Interviewer: The target is an HSF-type DNA-binding domain-containing protein from Neognathae: MREVPALPRGPAAPAAPSPVPGFLAKLWALLEDPDSDDVICWSRNGENFCILDEQRFAKELLPKYFKHNNISSFIRQLNMYGFRKVIALENGIITAEKSSVIEFQHPFFKQGKAHLLENIKRKV

The starting nanobody, numbered sequentially along its chain, is: QVQLQESGGGLVQPGGSLRLSCAASGRISSDYTASWFRQAPGKEREFVAVASESGYVTFYADSVQGRFTVSRDDAKNTVYLQMNSLKPEDTAVYYCAIRNYSYYGGSYHYWGQGTQVTVSS

Predicted starting complex, target first:
């Protein structure tokens, strides 16, 4: 074969071109899926995201978007990208009001502000 | 208050192409996220593609990656889905969905009525 056609636009390997890593693009798509809102959702002000049902998240959503069912691996990836777990405070005191809800925050991961995701860097 | 109208569906042979459009009318914020879903007869609705505001983030289902491209024309409040190399398993009703940001926080979801895509030889 001598004629090699130009690569088609939008193919093959990564879901999105740089600079947004695949993990972040998948997490974003998951949070924007309205069918996921009862399992994982943005916080009310859009500053954080919450996993409302850990078992359903691992069983139903992780395989669909990330091709595994291991929530510990998912959380490790969050840590590698600099997300932090949000601890519930009331009057400056830590409360364990809902231990089944897990909330994460990153300064550049906010609802409606996808342009900020390029600033999220993976730790070495 | 936001209405979505899909268009561009139809009958096409395998290997063919179609371009779906989703026109939004009403008051929408410029930071909306637009998605495409599809539902084949007897199956659950499945995710196809998503585009964030200005297309900063796009993501595709594995089944369509490399063949479909989502895009936006924010001047027209219109979302597109370019579908290339269509296969019979792409036959479905395609739905546009928009997550629109509320002034008081939170968001609202709006769905179009759907447009039929049929890939048959």
């Amino acid at each position: 074969m001598r004629e090699v056609p130009a690569l088609p636009r939008g193919p093959a390997a990564p879901a999105a071109p740089s600079p947004v890593p695949g993990f972040l693009a998948k997490l974003w798509a998951l949070l924007e899926d309205p069918d996921s809102d009862d399992v994982i959702c943005w916080s009310r002000n859009g500053e954080n995201f919450c996993i409302l049902d850990e078992q359903r998240f691992a069983k139903e959503l992780l395989p669909k978007y990330f091709k595994h069912n291991n929530i510990s691996s998912f959380i490790r990836q969050l840590n590698m990208y600099g997300f932090r777990k949000v601890i519930a405070l009331e009057n400056g005191i830590i409360t364990a009001e809902k231990s089944s809800v897990i909330e994460f925050q990153h300064p550049f991961f906010k609802q409606g502000k996808a342009h900020l995701l390029e600033n999220i860097k993976r730790k070495v | 208050q936001v209405q979505l109208q899909e268009s561009g569906g139809g009958l096409v042979q395998p290997g063919g192409s179609l371009r779906l459009s989703c026109a939004a009318s009403g008051r929408i914020s410029s930071d909306y996220t637009a998605s495409w879903f599809r539902q084949a007869p007897g199956k659950e609705r499945e995710f196809v593609a998503v585009a964030s505001e200005s297309g900063y983030v796009t993501f595709y289902a594995d089944s369509v990656q490399g063949r479909f491209t989502v895009s936006r024309d924010d001047a027209k409040n219109t979302v597109y889905l370019q579908m290339n190399s269509l296969k019979p398993e792409d036959t479905a009703v395609y739905y546009c969905a928009i997550r629109n940001y509320s002034y008081y926080g939170g968001s609202y979801h709006y769905w179009g009525q759907g447009t039929q895509v049929t890939v048959s030889s």

All structures and binding effects here are computed predictions, not measurements.

The first mutant is p.Phe59Asn/p.Arg99Tyr/p.Gly105Trp. Binder Phe59 rests against target Lys26, Ala29 and Tyr65. In CDR3, Arg99 salt-bridges target Glu32 and Asp37, and Gly105 grazes target Arg44. Is it stronger or weaker than the start, our initial reference?

Designer: Much weaker, in the prediction, with no reliable binding pose. Losing both aromatic packing and a positive charge facing two acids is a plausible cause.

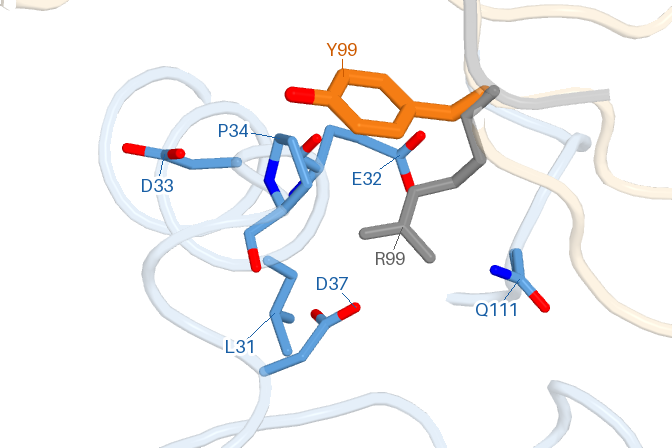
Edit p.Arg99Tyr overlaid on the reference pose (old side chain gray, new orange), with target Glu32 and Asp37 in blue. Only one of the repeated predictions is pictured each time, with dashes for its possible hydrogen bonds; the text follows the consensus of the predictions, so the two can differ.

Interviewer: Next is p.Glu53Gly/p.Val57Ile/p.Ser107Thr. In CDR2, Glu53 hydrogen-bonds to target His115 and the Ala114 backbone, while Val57 touches target Ala25, Trp28 and Ala114. Binder Ser107 brushes target Gln111. Does this improve or spoil binding?

Designer: It is predicted to spoil it. The pose is uncertain, but glycine has no side chain to replace glutamate's hydrogen bonds.

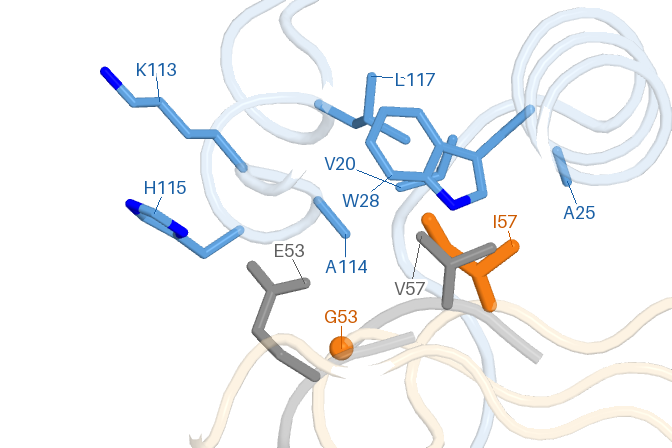
Edits p.Glu53Gly/p.Val57Ile with target Trp28, Ala114 and His115.

Interviewer: In p.Asp31Ile/p.Phe59Arg/p.Gly106Met, binder Phe59 changes again, along with Asp31, which touches target Gly112, and Gly106, whose backbone bonds to that of target Arg44. Is binding up, down or flat?

Designer: Far down, as modelled, without a dependable pose. Arginine may sit poorly beside positively charged target Lys26, though any of the three could be responsible.

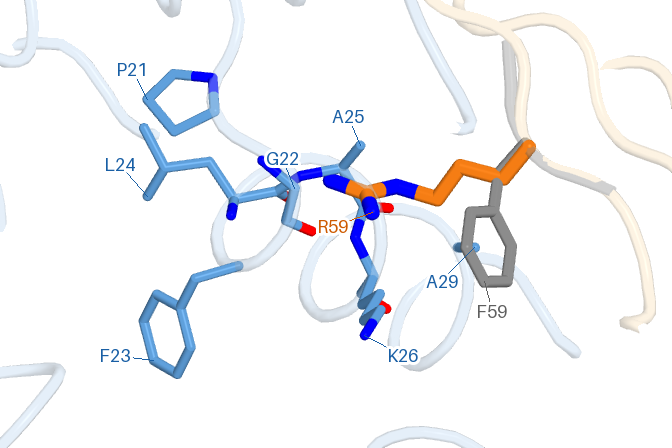
Edit p.Phe59Arg overlaid on the reference pose, with target Ala25, Lys26 and Ala29.

Interviewer: Take p.Thr33Ser alone. This CDR1 threonine lies against target Glu32 and hydrogen-bonds to it. Stronger or weaker?

Designer: Weaker, by prediction, and the placement is unclear. Serine keeps the hydroxyl, so the missing methyl may help with packing or orientation here.

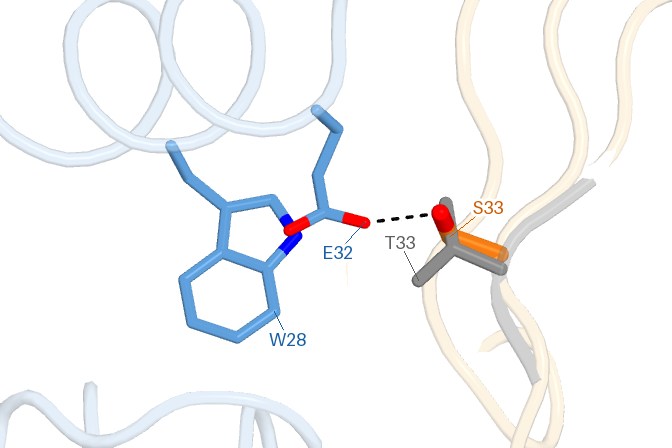
Edit p.Thr33Ser with target Trp28 and Glu32.

Interviewer: With p.Asp31Gly/p.Arg99Ser, the binder gives up the aspartate beside target Gly112 and the arginine bridging target Glu32 and Asp37. Does that help or hurt?

Designer: It is expected to hurt badly. No clear pose emerges, probably because short, neutral serine cannot replace those salt bridges.

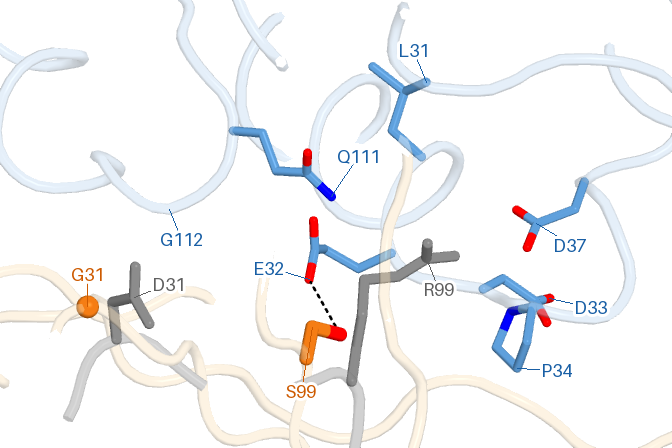
Edits p.Asp31Gly/p.Arg99Ser with target Glu32, Asp37 and Gly112.

Interviewer: Edit p.Val57Leu replaces the valine against target Ala25, Trp28 and Ala114. Up, down or flat?

Designer: Up, in the prediction, making this the reference. Leucine keeps target Ala25 and Trp28 and trades Ala114 for Val20. Its longer reach seems to suit this hydrophobic patch.

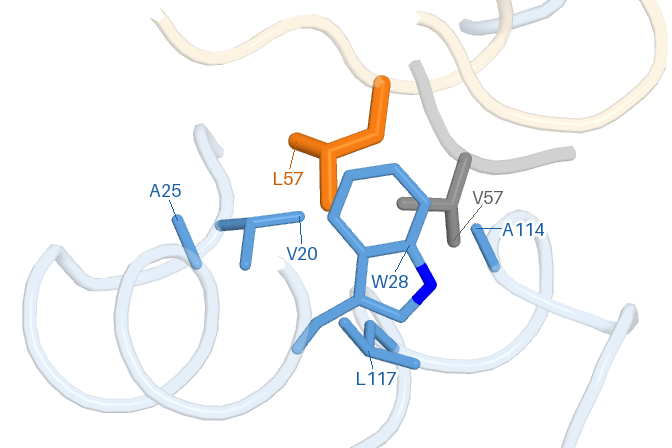
Edit p.Val57Leu with target Val20, Ala25 and Trp28.

Interviewer: Now p.Glu53Leu/p.Tyr104Ser/p.Ser107Gly. Binder Glu53 hydrogen-bonds to target Ala114 and His115, binder Tyr104 has no lasting contact, and binder Ser107 skims target Gln111. Stronger or weaker?

Designer: Much weaker, as computed, with no settled pose. Leucine's side chain cannot accept hydrogen bonds, a likely contributor.

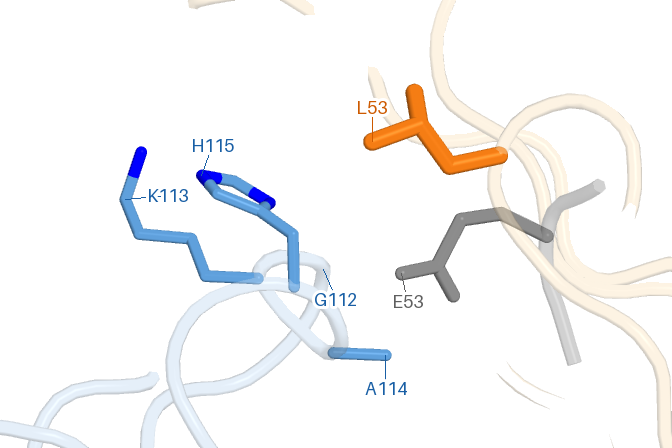
Edit p.Glu53Leu with target Lys113, Ala114 and His115.

Interviewer: Mutant p.Glu53Ile/p.Arg99Asn/p.Tyr104Glu changes that same glutamate and tyrosine, plus the arginine pairing with target Glu32 and Asp37. Does binding improve or suffer?

Designer: Predicted binding suffers greatly. The pose is unresolved, but removing two polar anchors together could explain it.

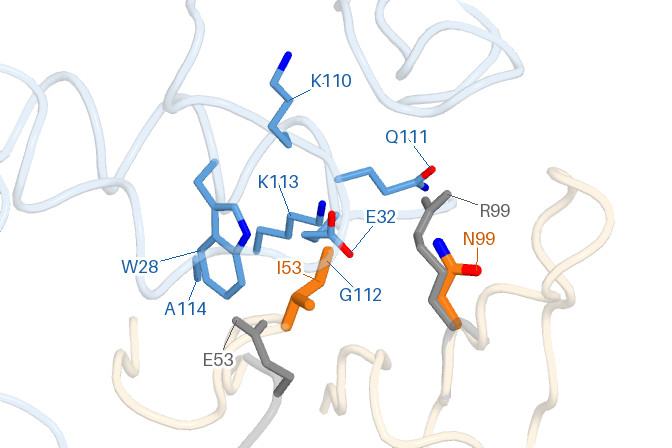
Edits p.Glu53Ile/p.Arg99Asn overlaid on the reference pose, with target Glu32, Lys113 and Ala114.

Interviewer: In p.Glu53Ser/p.Tyr56Leu, both old residues touch target His115, the glutamate through hydrogen bonds. Up, down or flat?

Designer: Sharply down, by prediction. Neither new residue holds a contact. Serine is polar but may be too short to reach the target loop.

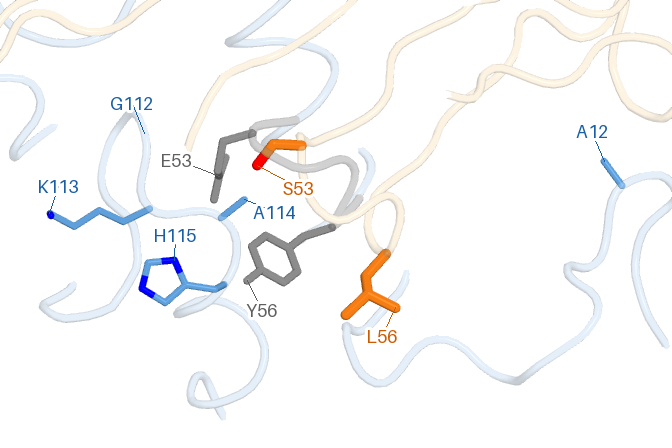
Edits p.Glu53Ser/p.Tyr56Leu with target Lys113, Ala114 and His115.

Interviewer: Consider p.Thr33Ser/p.Tyr101His. Both old residues hydrogen-bond to target Glu32, and the CDR3 tyrosine also lies against target Gln111 and Gly112. Stronger or weaker?

Designer: Stronger, as modelled, so both edits join the reference. Binder Ser33 keeps its bond and adds target Trp28, while binder His101 touches only target Gln111. Binder Glu53 gains target Gly112 but loses its bonds to His115. Since serine alone fares worse on the starting design, either histidine supplies the gain or serine's effect depends on its surroundings.

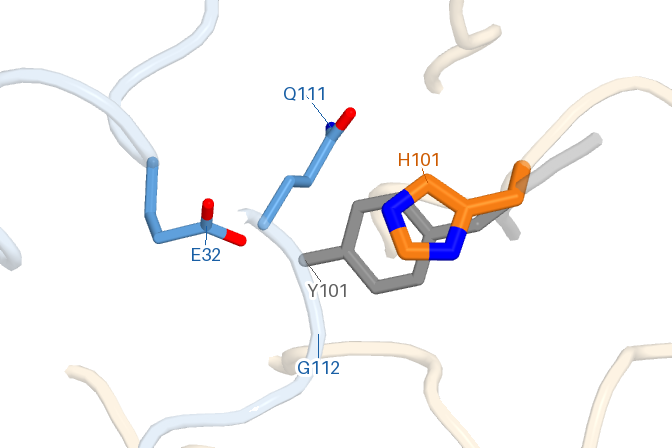
Edit p.Tyr101His with target Glu32, Gln111 and Gly112.

Interviewer: Next, p.Ser52Ala/p.Gly106Asn/p.Ser107Ala. Binder Ser52 sits against target Trp28, while binder Gly106 and Ser107 hydrogen-bond to target Arg44 and Gln111, respectively. Does this improve or spoil binding?

Designer: It is predicted to spoil it severely, leaving no trustworthy pose. Losing two hydroxyls or glycine's flexibility could be the reason.

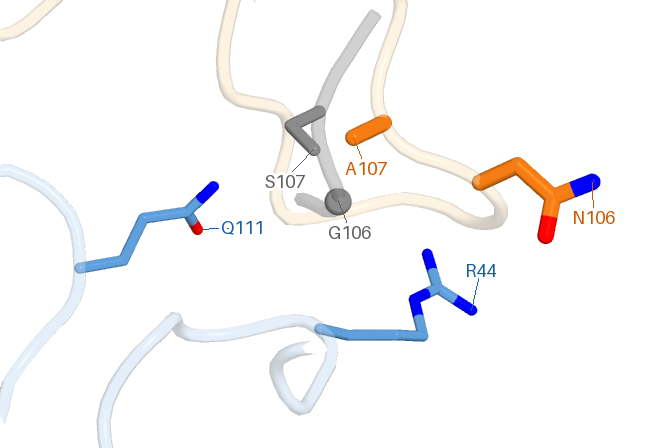
Edits p.Gly106Asn/p.Ser107Ala overlaid on the reference pose, with target Arg44 and Gln111.

Interviewer: And p.Asp31Trp/p.Ala51Tyr/p.Ser52Thr? The aspartate grazes target Gly112, and the alanine just reaches target Trp28, where the serine rests. Up, down or flat?

Designer: Far down, as computed. All three side chains grow, so crowding is plausible, though there is no reliable pose to show it.

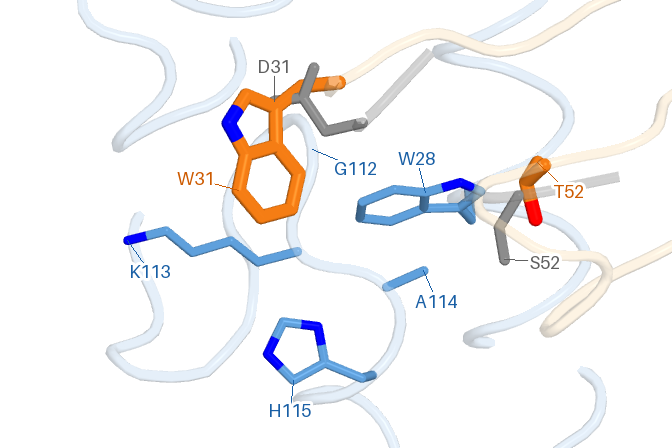
Edits p.Asp31Trp/p.Ser52Thr with target Trp28 and Gly112.

Interviewer: Then p.Ser54Thr/p.Tyr56Ser/p.His101Phe. The old serine has no stable contact, the tyrosine meets target His115, and the histidine meets target Gln111. Stronger or weaker?

Designer: Stronger, in the prediction, and this becomes the reference. Binder Phe101 spans target Asn45, Gly46 and Gln111. Binder Thr54 stays clear, Ser56 only brushes target His115, and binder Glu53 and Leu57 lose some packing. The phenyl ring's wider contact may compensate, but its contribution is not isolated.

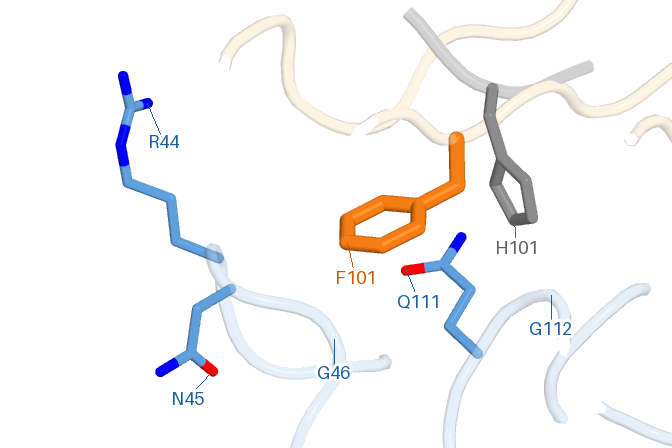
Edit p.His101Phe with target Asn45, Gly46 and Gln111.

Interviewer: In p.Tyr32Leu/p.Gly55Ser/p.Ser56Phe, only the old serine touches the target, lightly, at His115. Does this help or hurt?

Designer: It is expected to hurt greatly. Binder Phe56 settles against target Ala114 and His115, but the pose moves, separating binder Phe37 from target Asp33 and binder Val50 from target Ala29. The added ring or lost glycine may reposition CDR2 at the wider interface's expense.

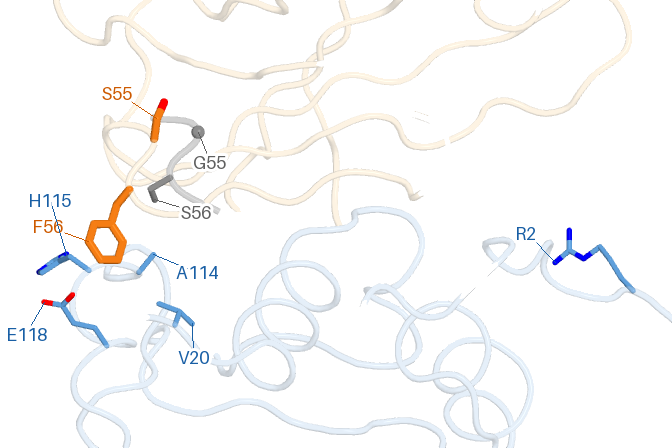
Edits p.Gly55Ser/p.Ser56Phe with target Ala114 and His115.

Interviewer: In p.Ile28Thr/p.Asp31Asn/p.His109Ala, only the histidine has a steady partner, target Pro34. Up, down or flat?

Designer: Up, as modelled, and all three carry forward. Alanine retains the proline contact, binder Asn31 grazes target Gly112, and binder Tyr103 gains target Asn45. The threonine stays clear. These small changes do not clearly explain the gain.

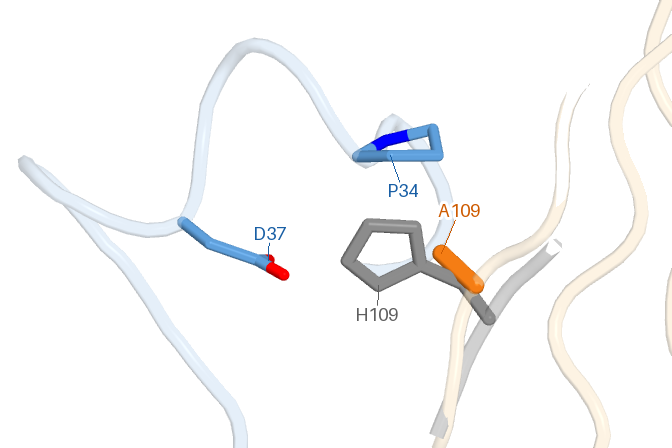
Edit p.His109Ala with target Pro34 and Asp37.

Interviewer: Mutant p.Tyr32Leu/p.Tyr104Gly/p.Gly106Arg changes three residues that now lack steady contacts. Stronger or weaker?

Designer: Stronger, by prediction, so it becomes the reference. Binder Arg106 hydrogen-bonds to the target Trp42 backbone and lies along target Arg44, which binder Gly104 brushes. Binder Leu32 meets target Gln111, and binder Arg99 regains its salt bridge to target Glu32, although contacts with target Asn45 disappear. The new arginine's reach may help, but the edits cannot be separated.

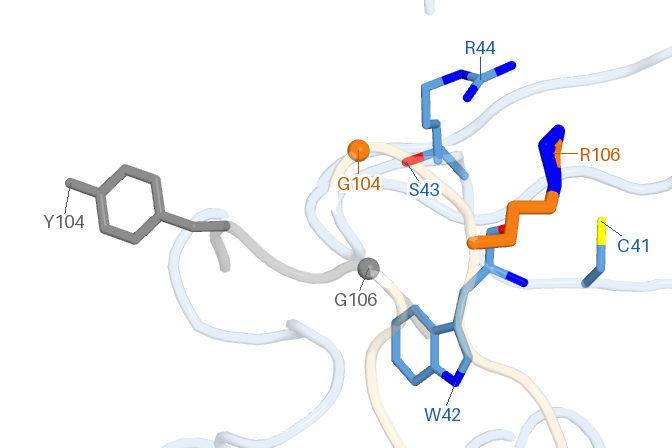
Edits p.Tyr104Gly/p.Gly106Arg, with the old binder overlaid on the new pose, beside target Trp42 and Arg44.

Interviewer: Edit p.Phe101Ser removes a ring that now only skims target Gln111. Does it improve or spoil binding?

Designer: Seemingly neither, in the prediction, so the reference stays. Serine makes no lasting contact, suggesting that the ring contributes little by this stage.

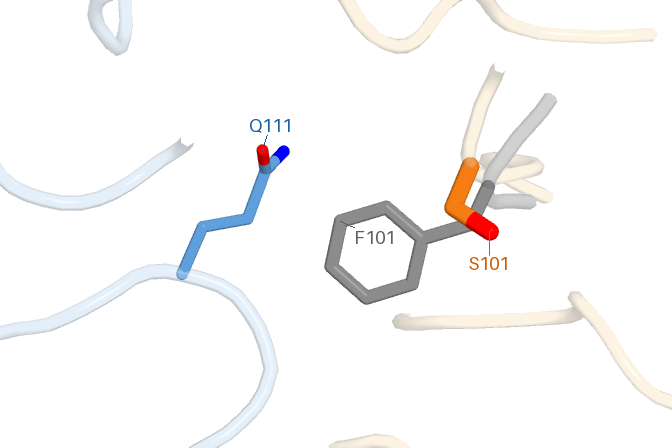
Edit p.Phe101Ser with target Gln111.

Interviewer: Which design is best overall?

Designer: The one carrying p.Ile28Thr/p.Asp31Asn/p.Tyr32Leu/p.Thr33Ser/p.Ser54Thr/p.Tyr56Ser/p.Val57Leu/p.Tyr101Phe/p.Tyr104Gly/p.Gly106Arg/p.His109Ala. It is predicted to bind far better than the start, with a confidently modelled interface: QVQLQESGGGLVQPGGSLRLSCAASGRTSSNLSASWFRQAPGKEREFVAVASETGSLTFYADSVQGRFTVSRDDAKNTVYLQMNSLKPEDTAVYYCAIRNFSYGGRSYAYWGQGTQVTVSS

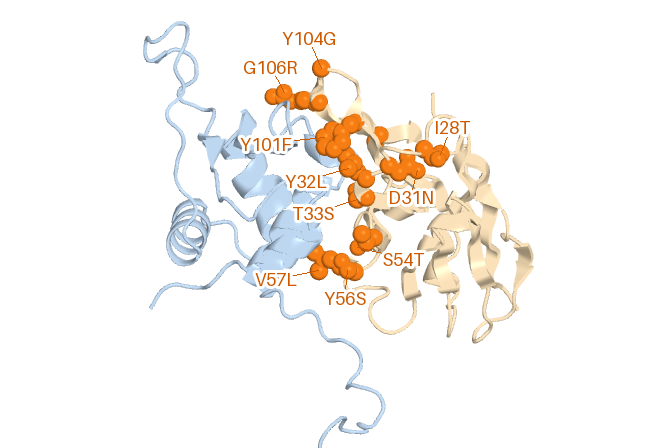
The final complex, with the target pale blue, the binder pale orange and changed side chains as orange spheres.

Interviewer: What does this target want from a binder?

Designer: The predictions favor hydrophobic side chains, binder Val50, Leu57 and Phe59, over the target helix bearing Ala25, Trp28 and Ala29, with small Ser52 alongside them. Binder Phe37, Ala109 and Trp111 surround target Pro34.

They also favor polar anchors: positive binder Arg99 facing target Glu32 and Asp37, a hydroxyl at binder position 33 for target Glu32, and binder Glu53 reaching the target backbone around Ala114. Binder Arg106 and Ser107 add hydrogen bonds. Framework Arg45 and Asp62 pair with target Asp35 and Lys67, though no mutant tests them.

Avoid replacing binder Glu53, Phe59, Arg99 or Ser52: every mutant doing so has weaker predicted binding, although each carries other edits too. Be wary of added bulk in CDR2, where a local contact may cost packing elsewhere.